Biochemist: The starting design is a 78-residue minibinder against enoyl-CoA hydratase.

The target sequence is: MRIFNNVRELKAAVGEHLGYTEWRRITQERVNLFADATDDHQWIHVDVDKAKEGPFGGTIAHGYLSLSLLPSFMTELVRVDGLAMGINYGLNKVRFPAPVPVGALIRAGAELVDVKGTPSGYLSNMRLTIEAEGQKRPVCIAETLSLYVPVPDESS

The binder starts as: GEEERLALRALNMNKFFNDIDDLFDEADKDGSKKISRSEARSIVKKVGKKYGVKPKNYDLLLLYYLGFLRDDLTIVDQ

In silico complex, binder last:
């Protein structure tokens, strides 16, 4: 995990790769919970018997499940101190270049693409690349935008 | 057990996509990003047999692969 004492240190690290998370296994139980939470029960995700006969030889996770793990992956990768708050501002480009078969190990790496000042604070752009063990293609590429609002500093 | 069996299946499916990528890249020797329909289907059949993909799924898997994973490739009728 990279720890930045303030947004100035974060900005100085633009262009750096922030490392990788530990591997996580994507289980059918987690996929079923995500299906219940999102009302997306397409057979390729939840029907184990039908999916065995399908093109992937088993179920696959929702692409959005991988994307939805980004905040959790970010918590393992980076901490920025000296903030009044950090806001999930949104995303730029998101792609899903390969499926996530249920049972796969996945992890995320992050590149700090940019940090720019705004009237509200600092807008960070990090490119997260989620990979699966044994797959040359990433399973998700996402530019995630965080708005970092520093604590007020009366002395400066 | 069951968890280990699912883990092995997931790894094998990931290797399937690596092998199919390699064969499509090899077929595109001139870098044109153009491949014939018969060649594309032959590749899917070859890799599908290796990994035990059922023949009834070859066309669907080809459509998924070319439509979503390799949108850089164009199928030509010849």
């Amino acid at each position: 995990m990279r720890i930045f004492n303030n947004v100035r240190e974060l900005k100085a690290a633009v262009g750096e790769h922030l490392g990788y998370t530990e591997w996580r296994r994507i289980t059918q139980e987690r996929v079923n919970l995500f299906a219940d939470a999102t009302d997306d029960h397409q057979w390729i995700h939840v029907d184990v018997d039908k999916a065995k006969e399908g093109p992937f030889g088993g179920t696959i996770a929702h692409g959005y499940l991988s994307l939805s793990l980004l905040p959790s992956f970010m918590t393992e990768l980076v901490r920025v101190d000296g903030l009044a708050m950090g806001i999930n501002y949104g995303l730029n480009k998101v792609r899903f270049p390969a499926p996530v078969p249920v049972g796969a190990l996945i992890r995320a790496g992050a590149e700090l693409v940019d940090v720019k000042g705004t009237p509200s604070g600092y807008l960070s752009n990090m490119r997260l690349t989620i990979e699966a063990e044994g797959q040359k293609r990433p399973v998700c590429i996402a530019e995630t935008l965080s708005l970092y609002v520093p604590v007020p500093d009366e002395s400066s | 057990g069951e968890e280990e069996r699912l883990a092995l299946r997931a790894l094998n499916m990931n290797k399937f996509f690596n092998d199919i990528d390699d064969l499509f890249d090899e077929a595109d020797k001139d870098g044109s990003k153009k491949i014939s329909r018969s060649e594309a289907r032959s590749i899917v059949k070859k890799v599908g047999k290796k990994y035990g993909v059922k023949p009834k799924n070859y066309d669907l898997l080809l459509l998924y692969y070319l439509g979503f994973l390799r949108d850089d490739l164009t199928i030509v009728d010849q």

How does it sit?

Structural biologist: Every structure and binding effect here is computed, not measured. Binder helix 1 runs along target loops: A10 meets target P101, G103 and A104, F17 lies against target F56 and P99, and N14 and N18 hydrogen-bond to the backbone between target E133 and K136. Binder D21 and D22 pair with target R137 and K136, while binder helix 3 covers target P55, F56 and P99. This design is our first reference.

Biochemist: What would you expect from K34->E + D71->E in the binder?

Structural biologist: Expect roughly unchanged binding. Neither position, 34 in a strand or 71 in a loop, touches the target steadily before or after, which probably explains why even a charge reversal passes unnoticed. The reference stays.

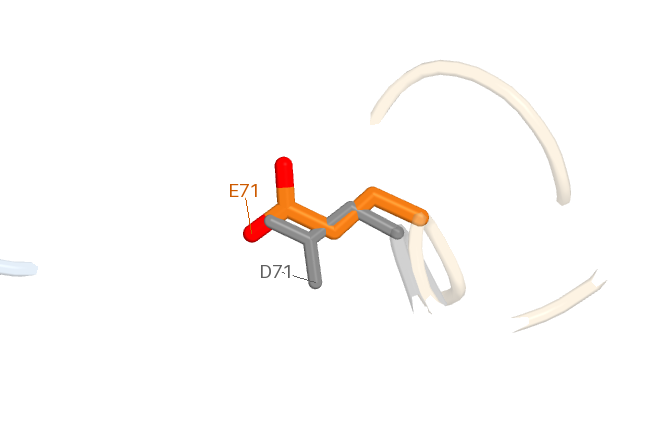
The binder's D71->E swap, with no target residue near enough to draw; close-ups show old side chains in gray, new ones in orange and target residues in blue. The close-ups each come from a single predicted structure, whose polar contacts are dashed; only those that persist from model to model count as bonds in the text.

Biochemist: Would R9->Q bind less well than the reference?

Structural biologist: No, about as well, by prediction. In helix 1, R9 hydrogen-bonds to the backbone of target F56, T59 and V102 and rests against G58. The shorter, neutral glutamine bonds to the backbone of target G57 instead. The arginine's network appears replaceable, but the reference is unchanged.

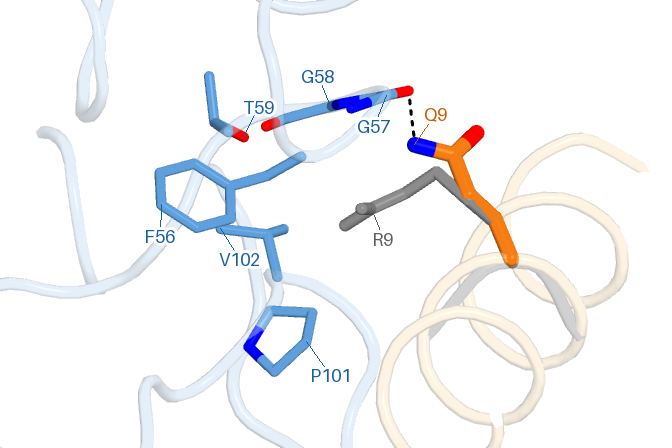
R9->Q beside target F56, G57, G58, T59, P101 and V102.

Biochemist: Your verdict on L11->R + N57->P: help, hindrance or neither?

Structural biologist: A large predicted hindrance. Binder L11 lies against target E133, and N57, in helix 3, hydrogen-bonds to the backbone of target E53 and G54. The variant cannot be placed reliably, so its contacts are unknown. Proline cannot donate those bonds and may distort the helix, though either swap could be responsible.

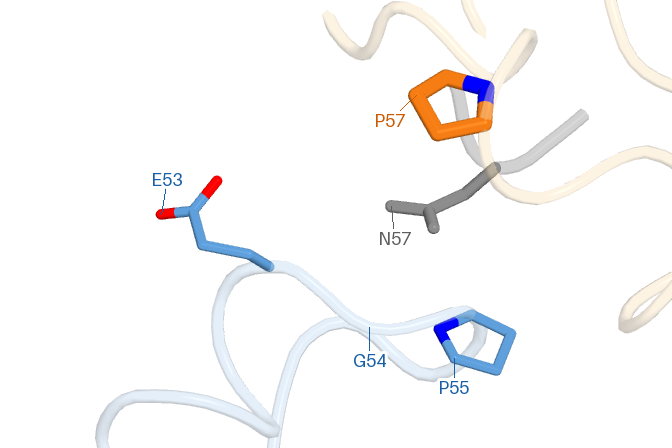
N57->P beside target E53, G54 and P55.

Biochemist: What should I expect from A10->L + N18->R?

Structural biologist: Likely weaker binding. In helix 1, A10 fits against target P101, G103 and A104, while N18 bonds to the backbone of target G134 and K136. The new arrangement is uncertain. Leucine may crowd the first site, or arginine may bring unwelcome positive charge toward target K136.

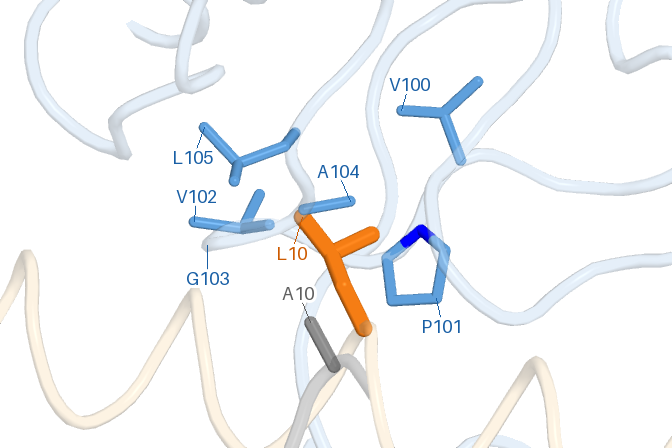
A10->L, laid onto the earlier design's pose, with target V100 through L105.

Biochemist: Would A7->L + N18->Q bind less well?

Structural biologist: Yes, less well in the prediction. A7, early in helix 1, only grazes target R25 and G103, and no dependable binding position emerges for the variant. Glutamine keeps N18's amide but holds it farther out, perhaps spoiling its backbone bonds. The bulkier leucine might also contribute.

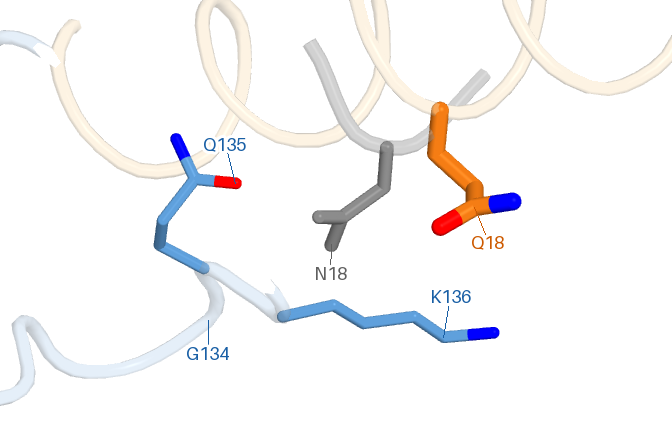
N18->Q beside target G134, Q135 and K136.

Biochemist: Does A7->S + A10->V help, hinder or do neither?

Structural biologist: It is predicted to hinder greatly, leaving the binder's placement unresolved. Serine adds a hydroxyl at the interface's edge. Valine branches close to the backbone, which suits helices less than alanine does and may crowd target G103 and A104. Their effects cannot be separated.

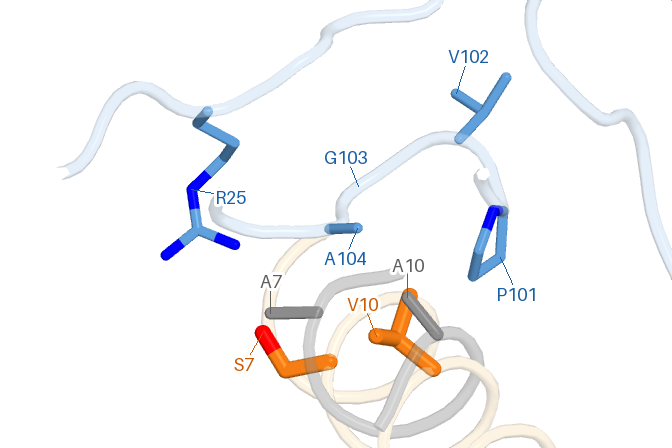
A7->S + A10->V with target R25 and P101 through A104.

Biochemist: What would you expect from F17->R?

Structural biologist: Expect much weaker binding. The F17 ring on helix 1 lies against target F56 and P99; with arginine, the complex has no trustworthy arrangement. This swap comes alone, so the loss belongs to it. Presumably a flexible, charged side chain is a poor partner for that nonpolar patch.

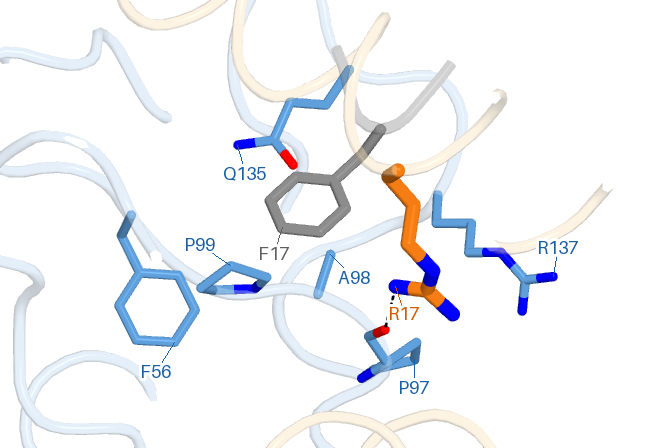
F17->R among target F56, P97, A98, P99, Q135 and R137.

Biochemist: Would G67->A bind less well than the reference?

Structural biologist: No, it is predicted to bind about as well. Position 67, in helix 3, makes no lasting target contact as either residue. Alanine generally favors helices more than glycine, but no benefit shows here, and the swap is left behind.

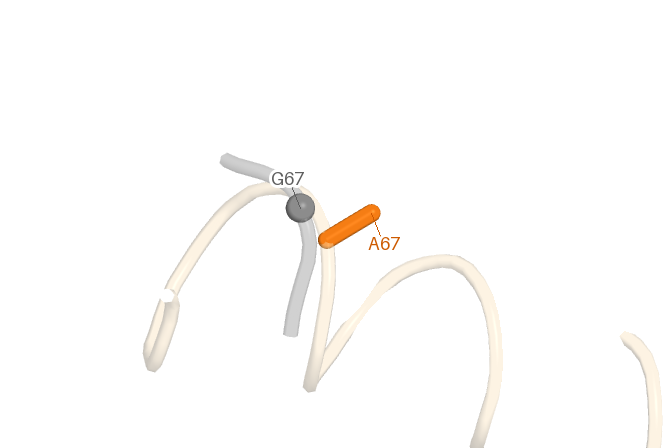
G67->A, with no target residue near enough to draw.

Biochemist: And your verdict on A10->Y + N57->W?

Structural biologist: A severe hindrance, as computed. Large rings replace A10, which sits against target G103 and A104, and N57, which bonds to the backbone of target E53 and G54. The resulting placement is unclear. Crowding is plausible at either site, and tryptophan also removes the amide.

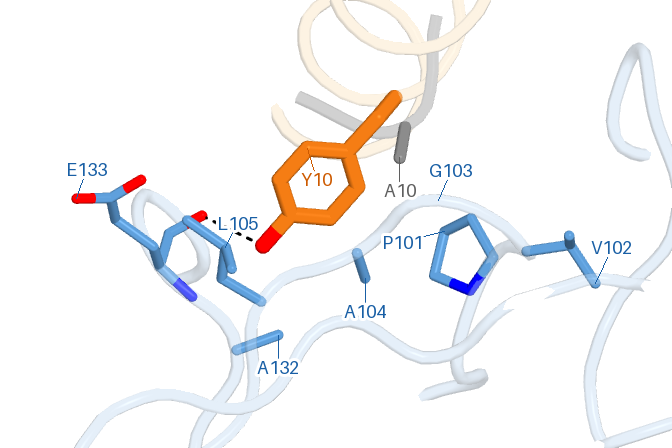
A10->Y with target P101 through L105, A132 and E133.

Biochemist: What do you expect of L6->M + A10->G?

Structural biologist: Far weaker binding is expected, with no reliable pose. L6, in helix 1, merely brushes target V102 and G103. Glycine cannot crowd anything, but it removes A10's methyl contact and may loosen the helix. Position 10 may therefore need a close fit rather than just a small residue, although methionine could share the blame.

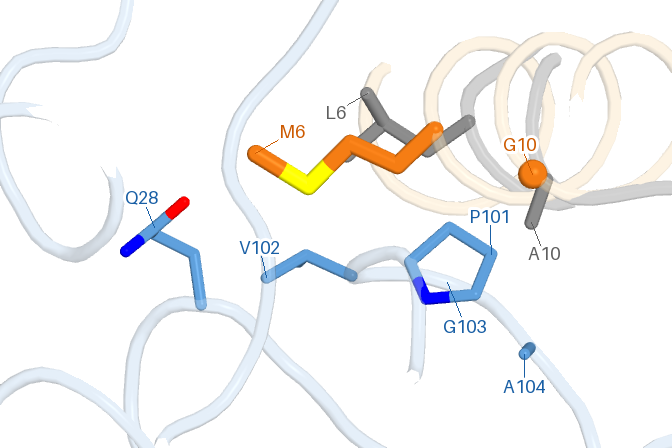
L6->M + A10->G with target Q28 and P101 through A104.

Biochemist: Would L6->F + A10->R bind less well?

Structural biologist: Yes, far less well by prediction, and the new contacts cannot be established. Both swaps add bulk facing the target stretch around G103, and arginine puts a charge where a methyl fits. That agrees with a snug site at position 10, but none of these designs changes A10 alone. The starting design remains the reference.

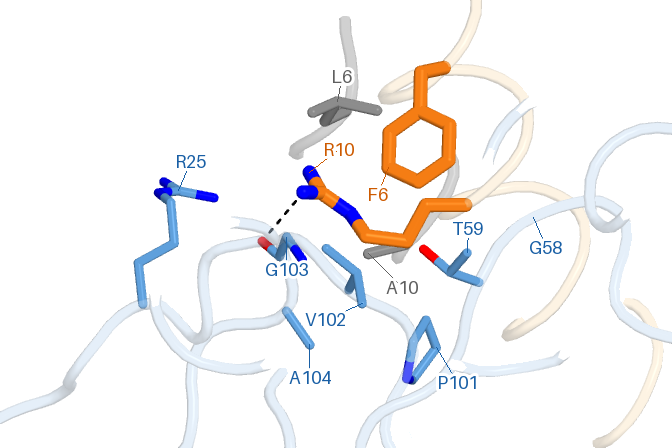
L6->F + A10->R with target R25, G58, T59 and P101 through A104.

Biochemist: Is L69->F + D71->E a help, a hindrance or neither?

Structural biologist: A predicted help, and the new reference. In helix 3, L69 touches target P99 and makes a backbone hydrogen bond to target R137. Phenylalanine keeps both and spreads onto target P97 and A98, plausibly covering that nonpolar surface better. The longer E71 reaches target R95 to form a salt bridge. D71->E makes no such contact when paired with K34->E, so it may depend on F69, but neither swap is isolated.

Elsewhere, binder M13 gains target G58, while A10 loses target P101 and N57 loses its bond to target G54. Binder R9 shifts from target G58 to K52, bringing like charges together.

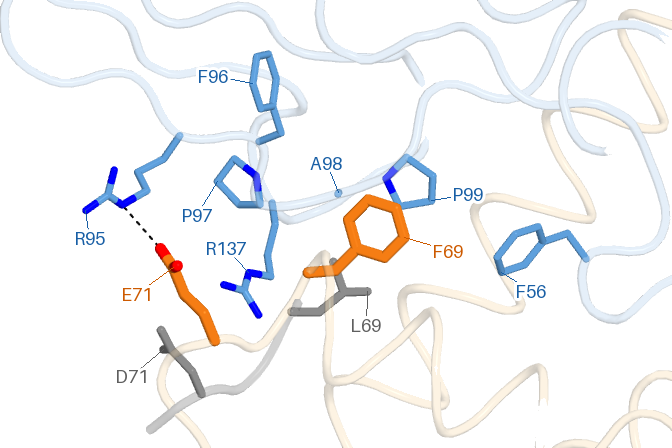
L69->F + D71->E with target F56, R95 through P99, and R137.

Biochemist: What would you expect from R9->Q + Y51->H on that reference?

Structural biologist: Stronger binding, probably, and both swaps carry forward. R9 now sits against target K52, whereas neutral glutamine only skims K52 and G57 through T59. Binder M13 also gains target G57, and F17 gains target Q135. Relief of charge repulsion could explain why R9->Q accompanies a gain here yet changes little in the starting design, which lacks that encounter. Position 51, in helix 2, stays clear of the target as either residue, though an indirect contribution remains possible.

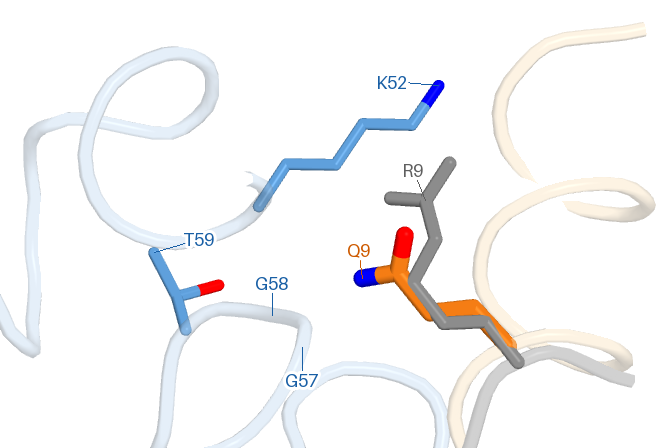
R9->Q beside target K52, G57, G58 and T59.

Biochemist: Would N18->Q + D22->S bind less well than this reference?

Structural biologist: Yes, predicted binding weakens, so we keep the reference. Q18 retains the backbone bond to target K136, but loses the one to G134 and the packing against Q135 and K136. Serine, a helical turn along, gives up D22's salt bridge with target K136. Binder E71 also loses its packing against target R95. Both designs containing N18->Q fare worse, suggesting that asparagine's length matters, but each includes another swap.

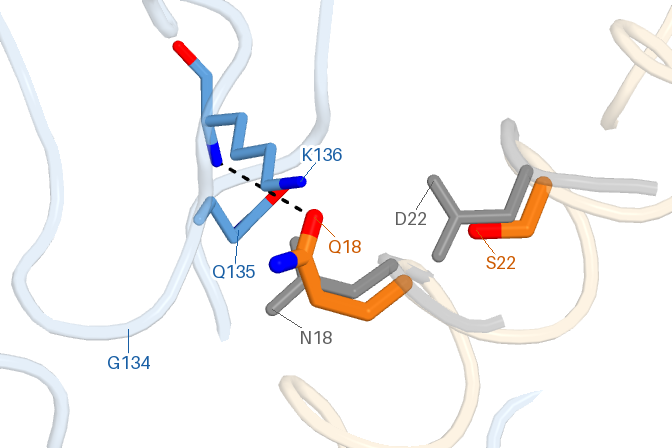
N18->Q + D22->S with target G134, Q135 and K136.

Biochemist: What is your verdict on F16->Y?

Structural biologist: A help, the prediction says, and it becomes the reference. F16, in helix 1, makes only glancing contact with target P55. Tyrosine hydrogen-bonds to that residue's backbone and settles against target F56. The added hydroxyl probably anchors the ring by finding the proline's carbonyl. Farther away, binder F68 gains target F96, and binder D72 forms a salt bridge with target R137. All of this follows from a single swap.

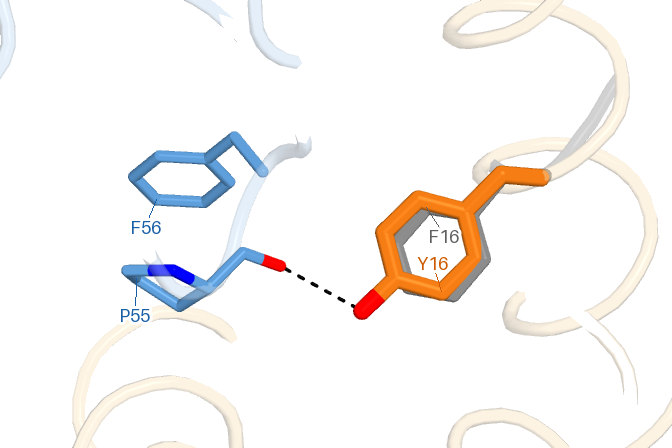
F16->Y beside target P55 and F56.

Biochemist: What would you expect from N57->H + L61->A?

Structural biologist: Weaker binding, most likely, so neither is kept. In helix 3, histidine preserves N57's bond to the backbone of target E53 and its contact with G54 and P55. Alanine still touches target P55 but no longer reaches F56 as L61 does. That lost nonpolar contact is the likelier cause, although histidine is not cleared.

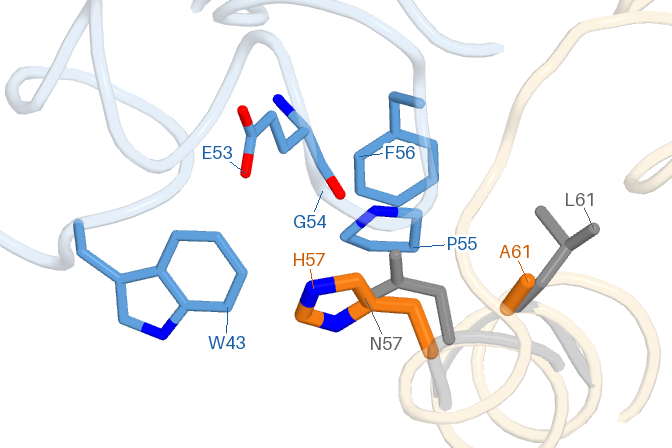
N57->H + L61->A with target W43 and E53 through F56.

Biochemist: Which design comes out best overall?

Structural biologist: The one carrying R9->Q + F16->Y + Y51->H + L69->F + D71->E. It is predicted to bind far better than the start, with a confidently modelled interface.

Its sequence is: GEEERLALQALNMNKYFNDIDDLFDEADKDGSKKISRSEARSIVKKVGKKHGVKPKNYDLLLLYYLGFFREDLTIVDQ

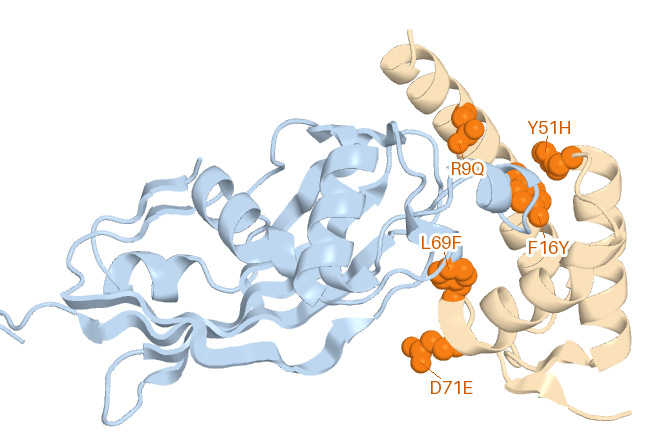
The whole final complex, with the target pale blue, the binder pale orange and side chains that differ from the start as orange spheres.

Biochemist: So what does this target want from a binder?

Structural biologist: The predictions favor nonpolar cover over target P55, F56 and P97 through P101, supplied by binder M13, Y16, F17, L60, L61, Y64 and F69. The firmest evidence, from single swaps, supports keeping phenylalanine at 17 and using tyrosine at 16, where a hydroxyl can reach target backbone.

Around that core, they favor alanine at binder position 10, against target G103 and A104, and short amides at 14, 18 and 57 for backbone hydrogen bonds. Acidic binder residues meet the target's positive charges: D21 and D72 with R137, D22 with K136, and E71 with R95. Binder K54 pairs with target E53.

Above all, avoid arginine at 17. More tentatively, since the evidence comes from paired swaps, avoid resizing A10, lengthening N18, removing D22's charge, trimming L61, putting proline or tryptophan at 57, or leaving a positive charge at 9 when it lies beside target K52.